# Mutating a minibinder against NusB

The target is NusB from Piscirickettsiaceae, a bacterial transcription antitermination protein.

Target sequence: MNLSDFKPGEGTEVPEEEKSVSVRTQTRRVALQALYQWQVNHSETVDIIKQFSEEGRLVDTDVALFQEIVNEVANHAADLDELYAPFLDRAVARIDPVEKNIMRMGVFELQNKLEIPYRVVINESVELAKRFGAEDSHKYINGILDKAAEGLRSLEKTQTD

Starting minibinder, 63 residues: MLTPAERAEEIEELIQAILRSPANDEEAVRKVIKLYEEYYEEHGDADPQLAKLLIEALKRAKQ

Backbone model:
């Protein structure tokens, strides 16, 4: 916190740490965990969603968004892989499940959640990589998704960006 | 100072004025995107009404 943020009575909120993680950010974190289980355990998404609900893991999430992300990514994984694969330096099969599902979620949102600015999608994907991924994977994911956004968000990525 | 709802209404009016113009659709859409991003960055959340207008603008550009 810097001194410019500390002005009582002006309605200024304390930076990032005071707001806690947003509902959408928490939803992405939990969705990634569900998708990891889906991929490594070969479980059905309906069973994973039920398990997460029964375990209370969805309490602070947008449950509709959680269900959408998990189902759409699992059902369309191969199609989503095609959106980021051209920008990889290796085959999709060589990407670890955590990073793979982060990129799948990222391109899903770039393609289907146009109400979320592309920079926000990328930043949230990078934060997932920092939290759950291998060391330095967030830099790789940032570069890949930035390139994917050139095609998926071309109007939003102006020449002056 | 404007509340988030009042700010969203102000931005909505600007976006609607842009969308009613017969100007270049791509240029108009870029202005709408910038106004929408300004709101999102300021409030940290998507306003449902502004999101609808953004989607309308994007569809207009792809027609």
């Amino acid at each position: 916190m810097n001194l410019s943020d500390f002005k009582p009575g002006e309605g200024t909120e304390v930076p990032e740490e005071e707001k806690s993680v947003s509902v959408r950010t928490q939803t992405r974190r939990v969705a990634l965990q569900a998708l990891y289980q889906w991929q490594v355990n070969h479980s059905e998404t309906v069973d994973i969603i039920k398990q997460f609900s029964e375990e209370g893991r969805l309490v602070d999430t947008d449950v509709a968004l959680f269900q959408e992300i998990v189902n759409e990514v699992a059902n369309h994984a191969a199609d989503l892989d095609e959106l980021y694969a051209p920008f990889l330096d290796r085959a999709v099969a060589r990407i670890d499940p955590v990073e793979k599902n982060i990129m799948r979620m990222g391109v899903f949102e770039l393609q289907n959640k146009l109400e979320i600015p592309y920079r926000v999608v990328i930043n949230e994907s990078v934060e997932l990589a920092k939290r759950f991924g291998a060391e330095d994977s967030h830099k790789y994911i940032n570069g890949i998704l930035d390139k994917a956004a050139e095609g998926l968000r071309s109007l939003e990525k102006t020449q002056t960006d | 100072m404007l509340t988030p709802a009042e700010r969203a209404e102000e931005i909505e009016e600007l976006i609607q004025a842009i969308l009613r113009s017969p100007a270049n659709d791509e240029e108009a859409v870029r202005k709408v995107i910038k106004l929408y991003e300004e709101y999102y960055e300021e409030h940290g959340d998507a306003d449902p009404q502004l999101a609808k207008l953004l989607i309308e603008a994007l569809k207009r550009a792809k027609q």

The site includes the target's loop from L114 to P117, the nearby helical residues R24, R119 and V120, and the mostly helical stretch from L152 to Q159. Apart from target R24, residues named here with numbers up to 63 belong to the binder, and higher numbers belong to the target.

All structures and binding outcomes here come from computation, with none measured. Each variant is built on and compared with the reference, the best design so far. The starting design has no reliable modelled position on NusB, so it has no contacts to describe.

## Binder helices 2 and 3

I can only afford variants predicted to improve binding. Does Y40S/L58A, which shortens a side chain on each helix, qualify?

Result: It doesn't; predicted binding goes down. Placement stays uncertain, though losing two large side chains may leave less surface to bury.

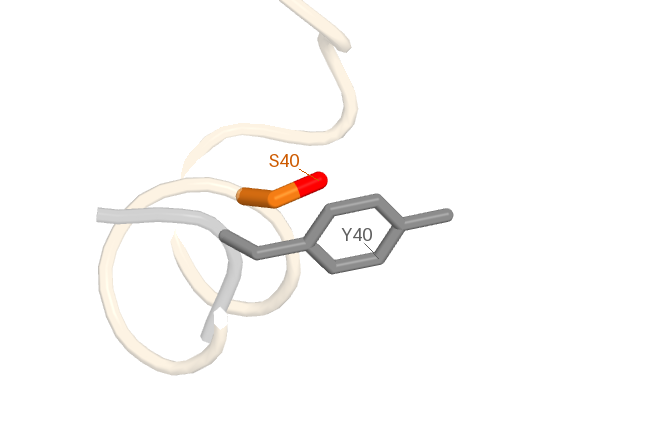
Y40S, with the old binder laid onto the new pose and no target residue near enough to draw; close-ups show old side chains gray, new ones orange and target residues blue. Here and below, any dashes link polar atoms that lie close in one sampled model; the discussion ignores those that don't recur across predictions.

Would E26Y/A51S, with an aromatic ring on helix 2 and a hydroxyl on helix 3, be expected to bind less well than the reference?

Result: Yes, less well. Without a dependable pose, the cause is unclear.

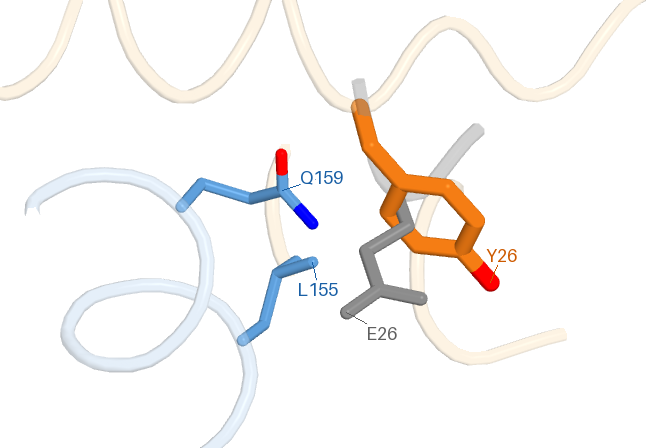
E26Y near target L155 and Q159, with the old binder laid onto the new pose.

Is R30L, trading a positive charge on helix 2 for a hydrophobic group, predicted to be better, worse or the same?

Result: About the same. Leucine alone does not settle the binder onto the target.

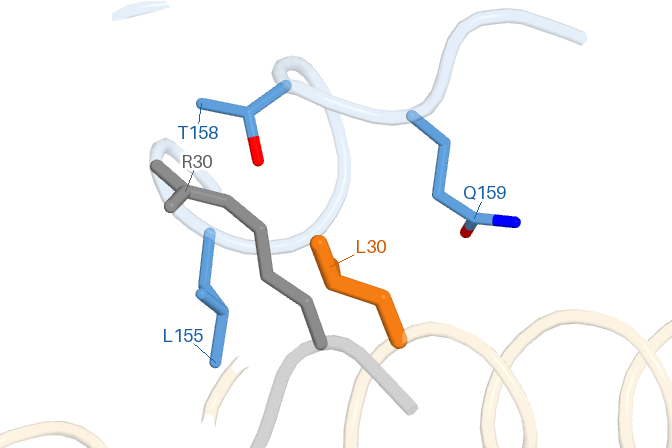
R30L with target L155, T158 and Q159.

How does A61V, a slight enlargement on helix 3, affect predicted binding strength?

Result: It is essentially unaffected, and the binder's position remains unresolved.

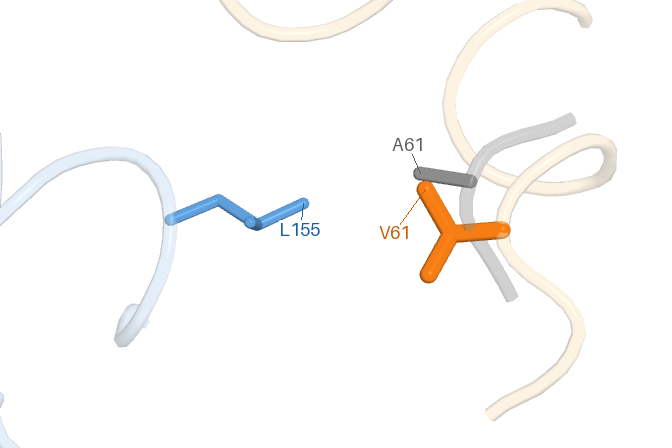
A61V with target L155.

Weaker or stronger in the model: the binder with I55E, which puts an acid on helix 3?

Result: Weaker. There is still no trustworthy pose, but the charge may suit this spot less than a hydrophobic group does.

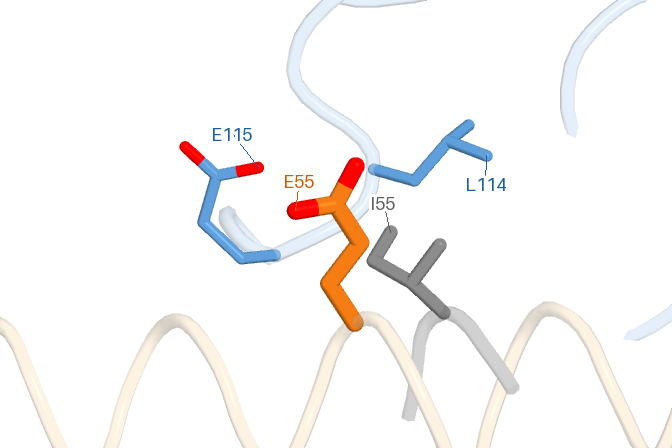
I55E with target L114 and E115.

Going by the predictions, would I regret ordering E26K/A46P/K62G, a charge reversal on helix 2 plus two loop mutations?

Result: No, predicted binding improves greatly, and this becomes the reference. The binder now has a defined pose, yet none of the new residues holds a steady target contact. Proline stiffens a loop and glycine loosens one, so the effect may be indirect; no single mutation can be credited.

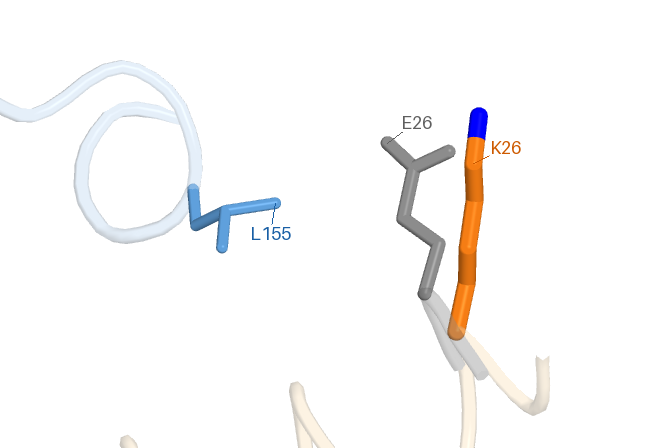
E26K with target L155.

## Facing target P117 and L155

Binder E37 on helix 2 rests against target P117, and I55 against E115. Does E37Q/I55F earn a place in my budget by improving predicted binding?

Result: It doesn't; predicted binding drops. Q37 hydrogen-bonds to E156 and the L114 backbone, while F55 lies against N112 and L114. Binder Y40 gains a hydrogen bond to target R24, but Y36 loses its bond to the E115 backbone and its P117 contact, and I33 leaves L155. The rearrangement seems to cost more than it adds.

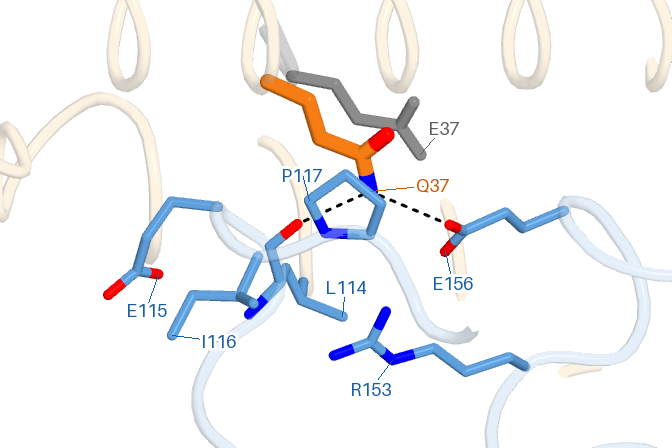
E37Q near target L114, E115, P117 and E156, with the old binder laid onto the new pose.

Binder Y36 on helix 2 hydrogen-bonds to the E115 backbone and packs against E115 and P117, while V29 and A61 only graze L155. Would V29Q/Y36V/A61Q be expected to bind less well?

Result: Yes, far less well, with no reliable pose left. Valine lacks tyrosine's reach and hydroxyl, making it the likeliest cause, though the glutamines could contribute.

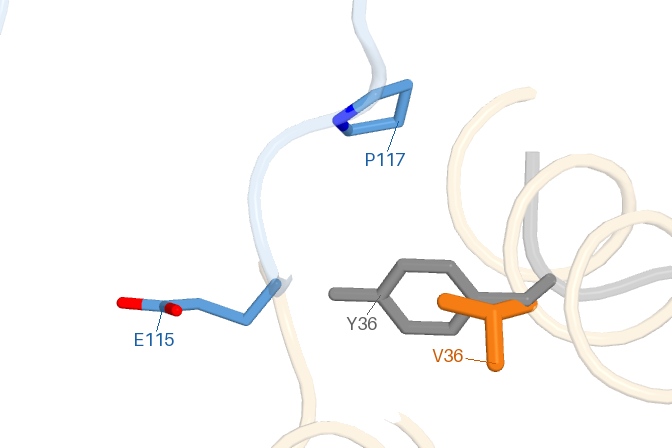
Y36V near target E115 and P117, with the variant laid onto the earlier pose.

Binder R30 hydrogen-bonds to the L155 backbone and touches T158, and K59 on helix 3 lies against L114. Is R30L/K59R predicted to be better, worse or the same?

Result: Better, and both mutations are kept. The L30 backbone hydrogen-bonds to Q159, R59 stays on L114, and binder Q63 gains packing and a hydrogen bond with E156. R30L alone made no difference in the unsettled starting design, so the gain may depend on R59 or on having an established pose.

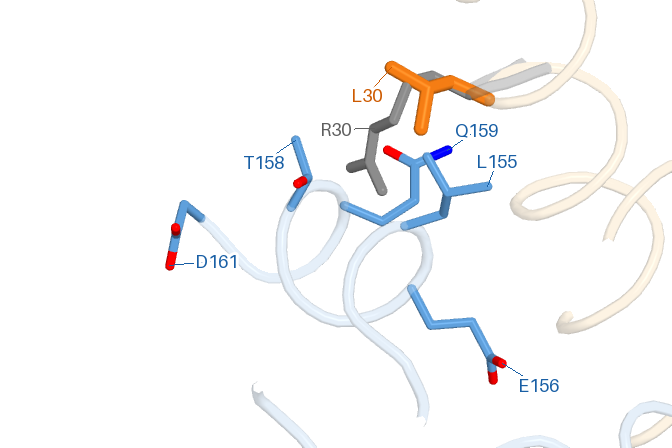
R30L with target L155, E156, T158 and Q159.

Binder E37 now forms a salt bridge with target R119. What does E37Q alone do to predicted binding strength?

Result: It decreases sharply. Q37 touches P117 and hydrogen-bonds to E156, but a neutral amide cannot form the salt bridge. Binder Y36 also loses P117, and Q63 loses some of its hold on L155 and E156. Both E37Q variants disturb Y36, suggesting that the acid helps seat helix 2.

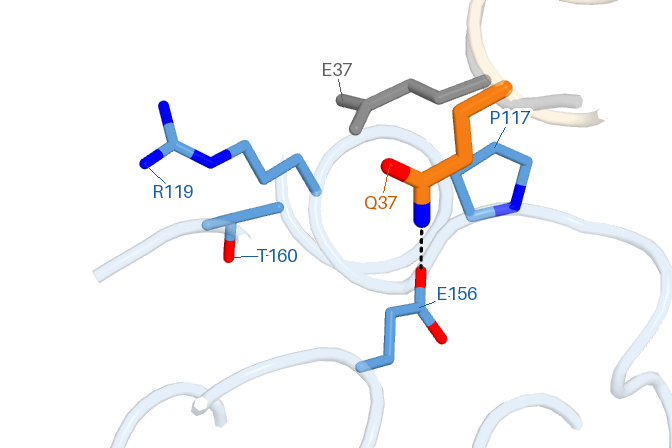
E37Q with target P117, R119 and E156.

Binder R59 lies against L114, while the terminal Q63 packs on R153, L155 and E156 and hydrogen-bonds to the latter two. Weaker or stronger in the model: R59F/Q63R?

Result: Much weaker, and the pose becomes uncertain. Arginine may fit Q63's hydrogen bonds poorly and repel R153, but the ring at 59 could also be responsible.

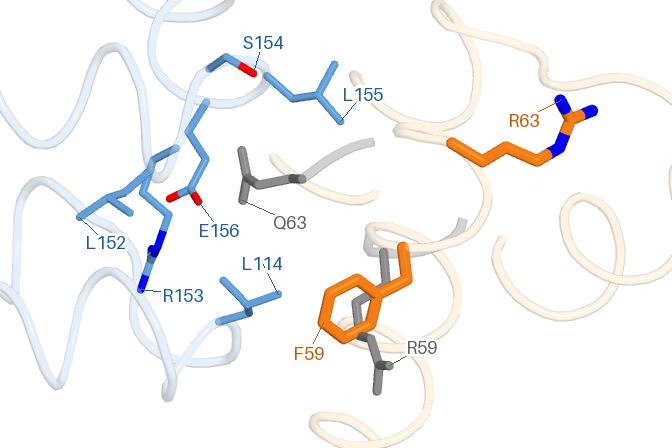
Q63R and R59F near target L114, R153, L155 and E156, with the variant laid onto the earlier pose.

Binder Y40 on helix 2 covers I116, P117 and V120, whereas loop residue S21 has no lasting target contact. Do the predictions suggest I'd regret ordering S21D/Y40F?

Result: Probably; predicted binding gets much worse, and no dependable pose remains. Phenylalanine keeps the ring, so the lost hydroxyl or an indirect effect of D21 may matter. This pair cannot separate them.

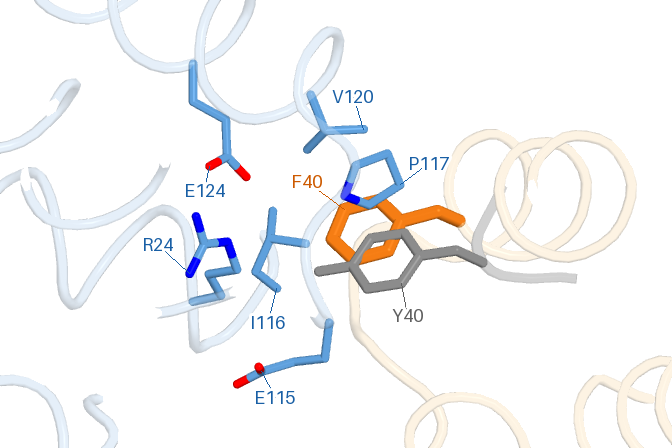
Y40F with target R24, I116, P117 and V120.

## Around target L114 and E115, and the interface rim

On helix 3, binder L54 brushes L114 and E115, and I55 packs against E115. Does L54Y/I55V qualify as a predicted improvement worth paying for?

Result: It qualifies; predicted binding goes up, and this is the new reference. V55 contacts both L114 and E115, while Y54 only skims these and E156. Binder L58 loses L114, and Q63 loses R153 and its bond to the L155 backbone. The smaller valine may fit the loop better, but the contacts do not clearly explain the gain.

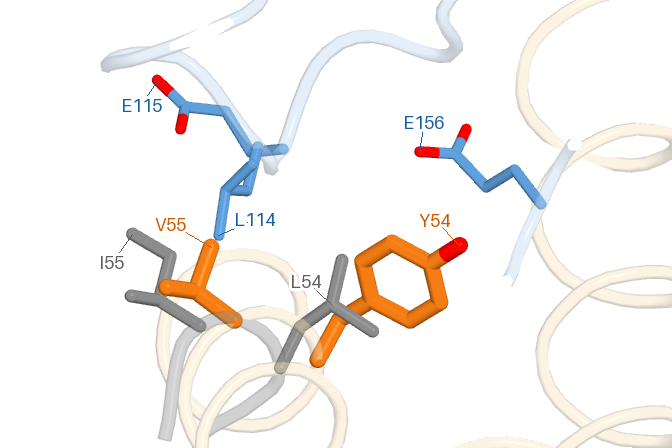
I55V and L54Y with target L114, E115 and E156.

Binder I33 on helix 2 sits against L155, E156 and Q159, and A51 on helix 3 against E115. Would I33V/A51F be expected to bind less well?

Result: Yes, far less well, and the binder can no longer be placed reliably. Valine may leave a gap beside L155, or phenylalanine may crowd E115.

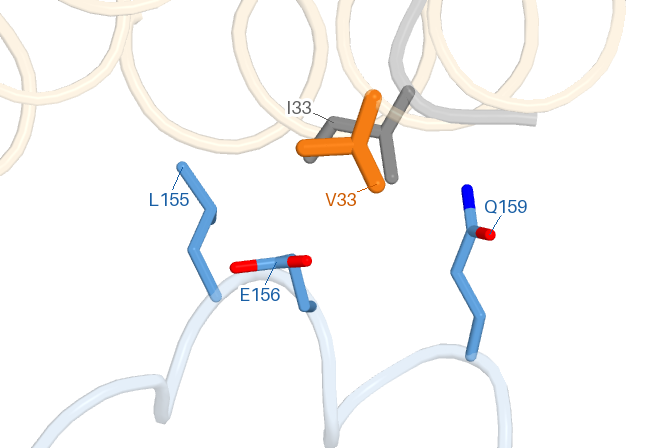
I33V near target L155, E156 and Q159, with the variant laid onto the earlier pose.

Binder G62, near the chain's end, makes no steady contact. Is G62E predicted to be better, worse or the same?

Result: About the same, so glycine stays. E62 just grazes S154 and L155. The salt bridge from binder E37 to R119 disappears without evident cost, so that bridge may be only part of why E37 matters.

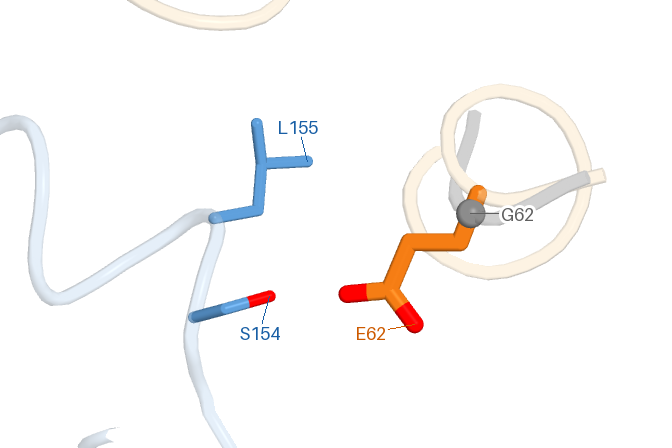
G62E with target S154 and L155.

Binder loop residue D45 forms a salt bridge with target R24. What is the impact of D45M on predicted binding strength?

Result: It increases, and M45 is carried forward. Methionine packs against E115 and I116, and binder L58 regains L114. Burying a flexible hydrophobic chain is probably worth more here than the charge pair, and it also removes an acid near E115.

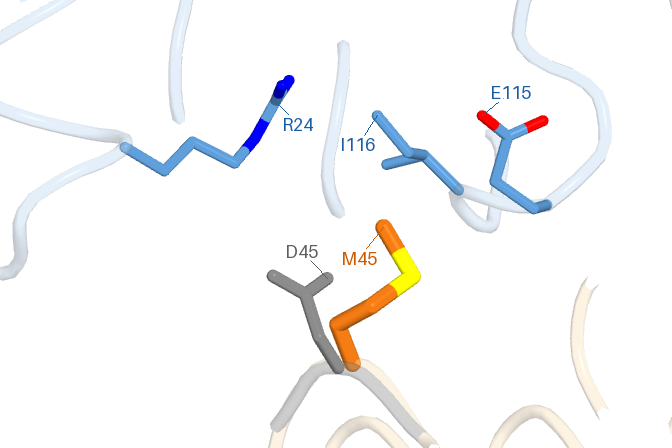
D45M with target R24, E115 and I116.

## The aromatic and hydrophobic contacts

Binder Y36 still packs against E115 and P117 and hydrogen-bonds to the E115 backbone. Weaker or stronger in the model: Y36V by itself?

Result: Much weaker, with no credible pose. This mutation alone is enough for a large loss, probably because it removes both the ring's packing and the hydrogen bond.

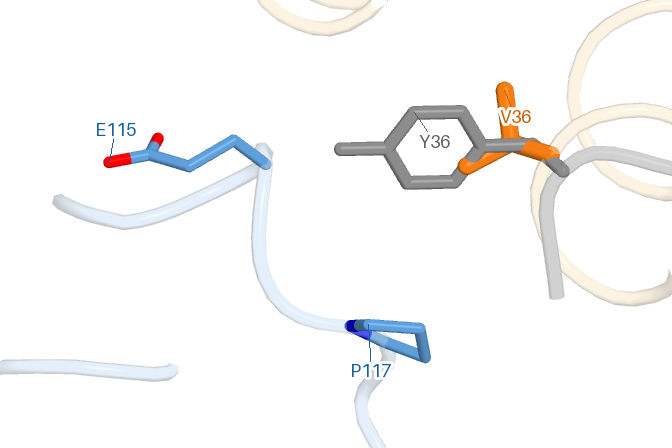
Y36V near target E115 and P117, with the variant laid onto the earlier pose.

Binder Y40 still covers I116, P117 and V120, and loop residue A23 has no stable contact. On predicted binding, is A23D/Y40F an order I'd regret?

Result: Not really; predicted binding is about unchanged, and the reference stays. F40 keeps the same partners, and D23 gains no steady ones. Binder Q63 picks up E156 while L58 loses L114. The hydroxyl at 40 appears dispensable here, so the loss with S21D/Y40F may reflect D21 or that earlier background.

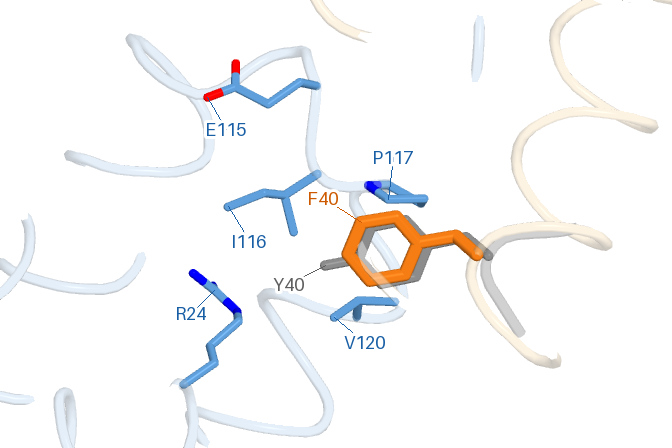
Y40F with target R24, I116, P117 and V120.

Binder I33 packs against L155 and E156, and L58 against L114. Does I33K/L58F meet my rule of buying only predicted improvements?

Result: It doesn't; predicted binding falls steeply, and the pose is lost. Lysine may put a charge against hydrophobic L155, and phenylalanine may be too bulky beside L114. Neither is tested alone.

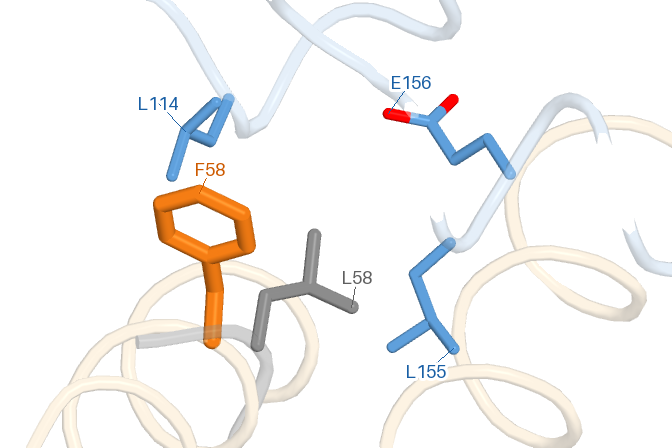
L58F near target L114, L155 and E156, with the variant laid onto the earlier pose.

## What NusB wants from a binder

The best design carries E26K/R30L/D45M/A46P/L54Y/I55V/K59R/K62G. It has a confidently modelled interface and is predicted to bind far better than the start.

Final sequence: MLTPAERAEEIEELIQAILRSPANDKEAVLKVIKLYEEYYEEHGMPDPQLAKLYVEALRRAGQ

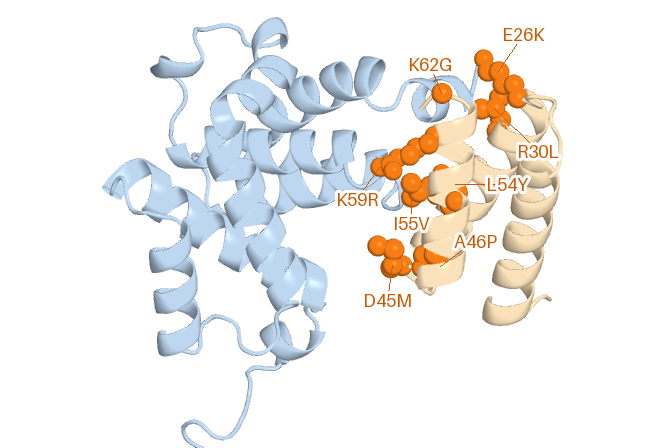
The final complex, with the target pale blue, the binder pale orange and side chains that differ from the start as orange spheres.

The predictions favor close packing around the target's L114–P117 loop. Binder position 36 suits tyrosine, which covers E115 and P117 and hydrogen-bonds to the backbone. Position 40 suits an aromatic ring over I116, P117 and V120. Methionine beats aspartate at 45, and the aliphatic V55 and L58 meet L114.

A second patch centres on target L155, contacted by binder K26, L30, I33 and Q63, though their individual contributions are not established. Glutamate is favored over glutamine at 37, even though the final model shows it on P117 and near the like-charged E156, without the R119 salt bridge.

The predictions argue most directly against valine at 36, glutamine at 37 and glutamate at 55. With less certainty, because these mutations came in pairs, they discourage shrinking or charging I33, replacing Q63 with arginine, and putting phenylalanine at 51, 55, 58 or 59.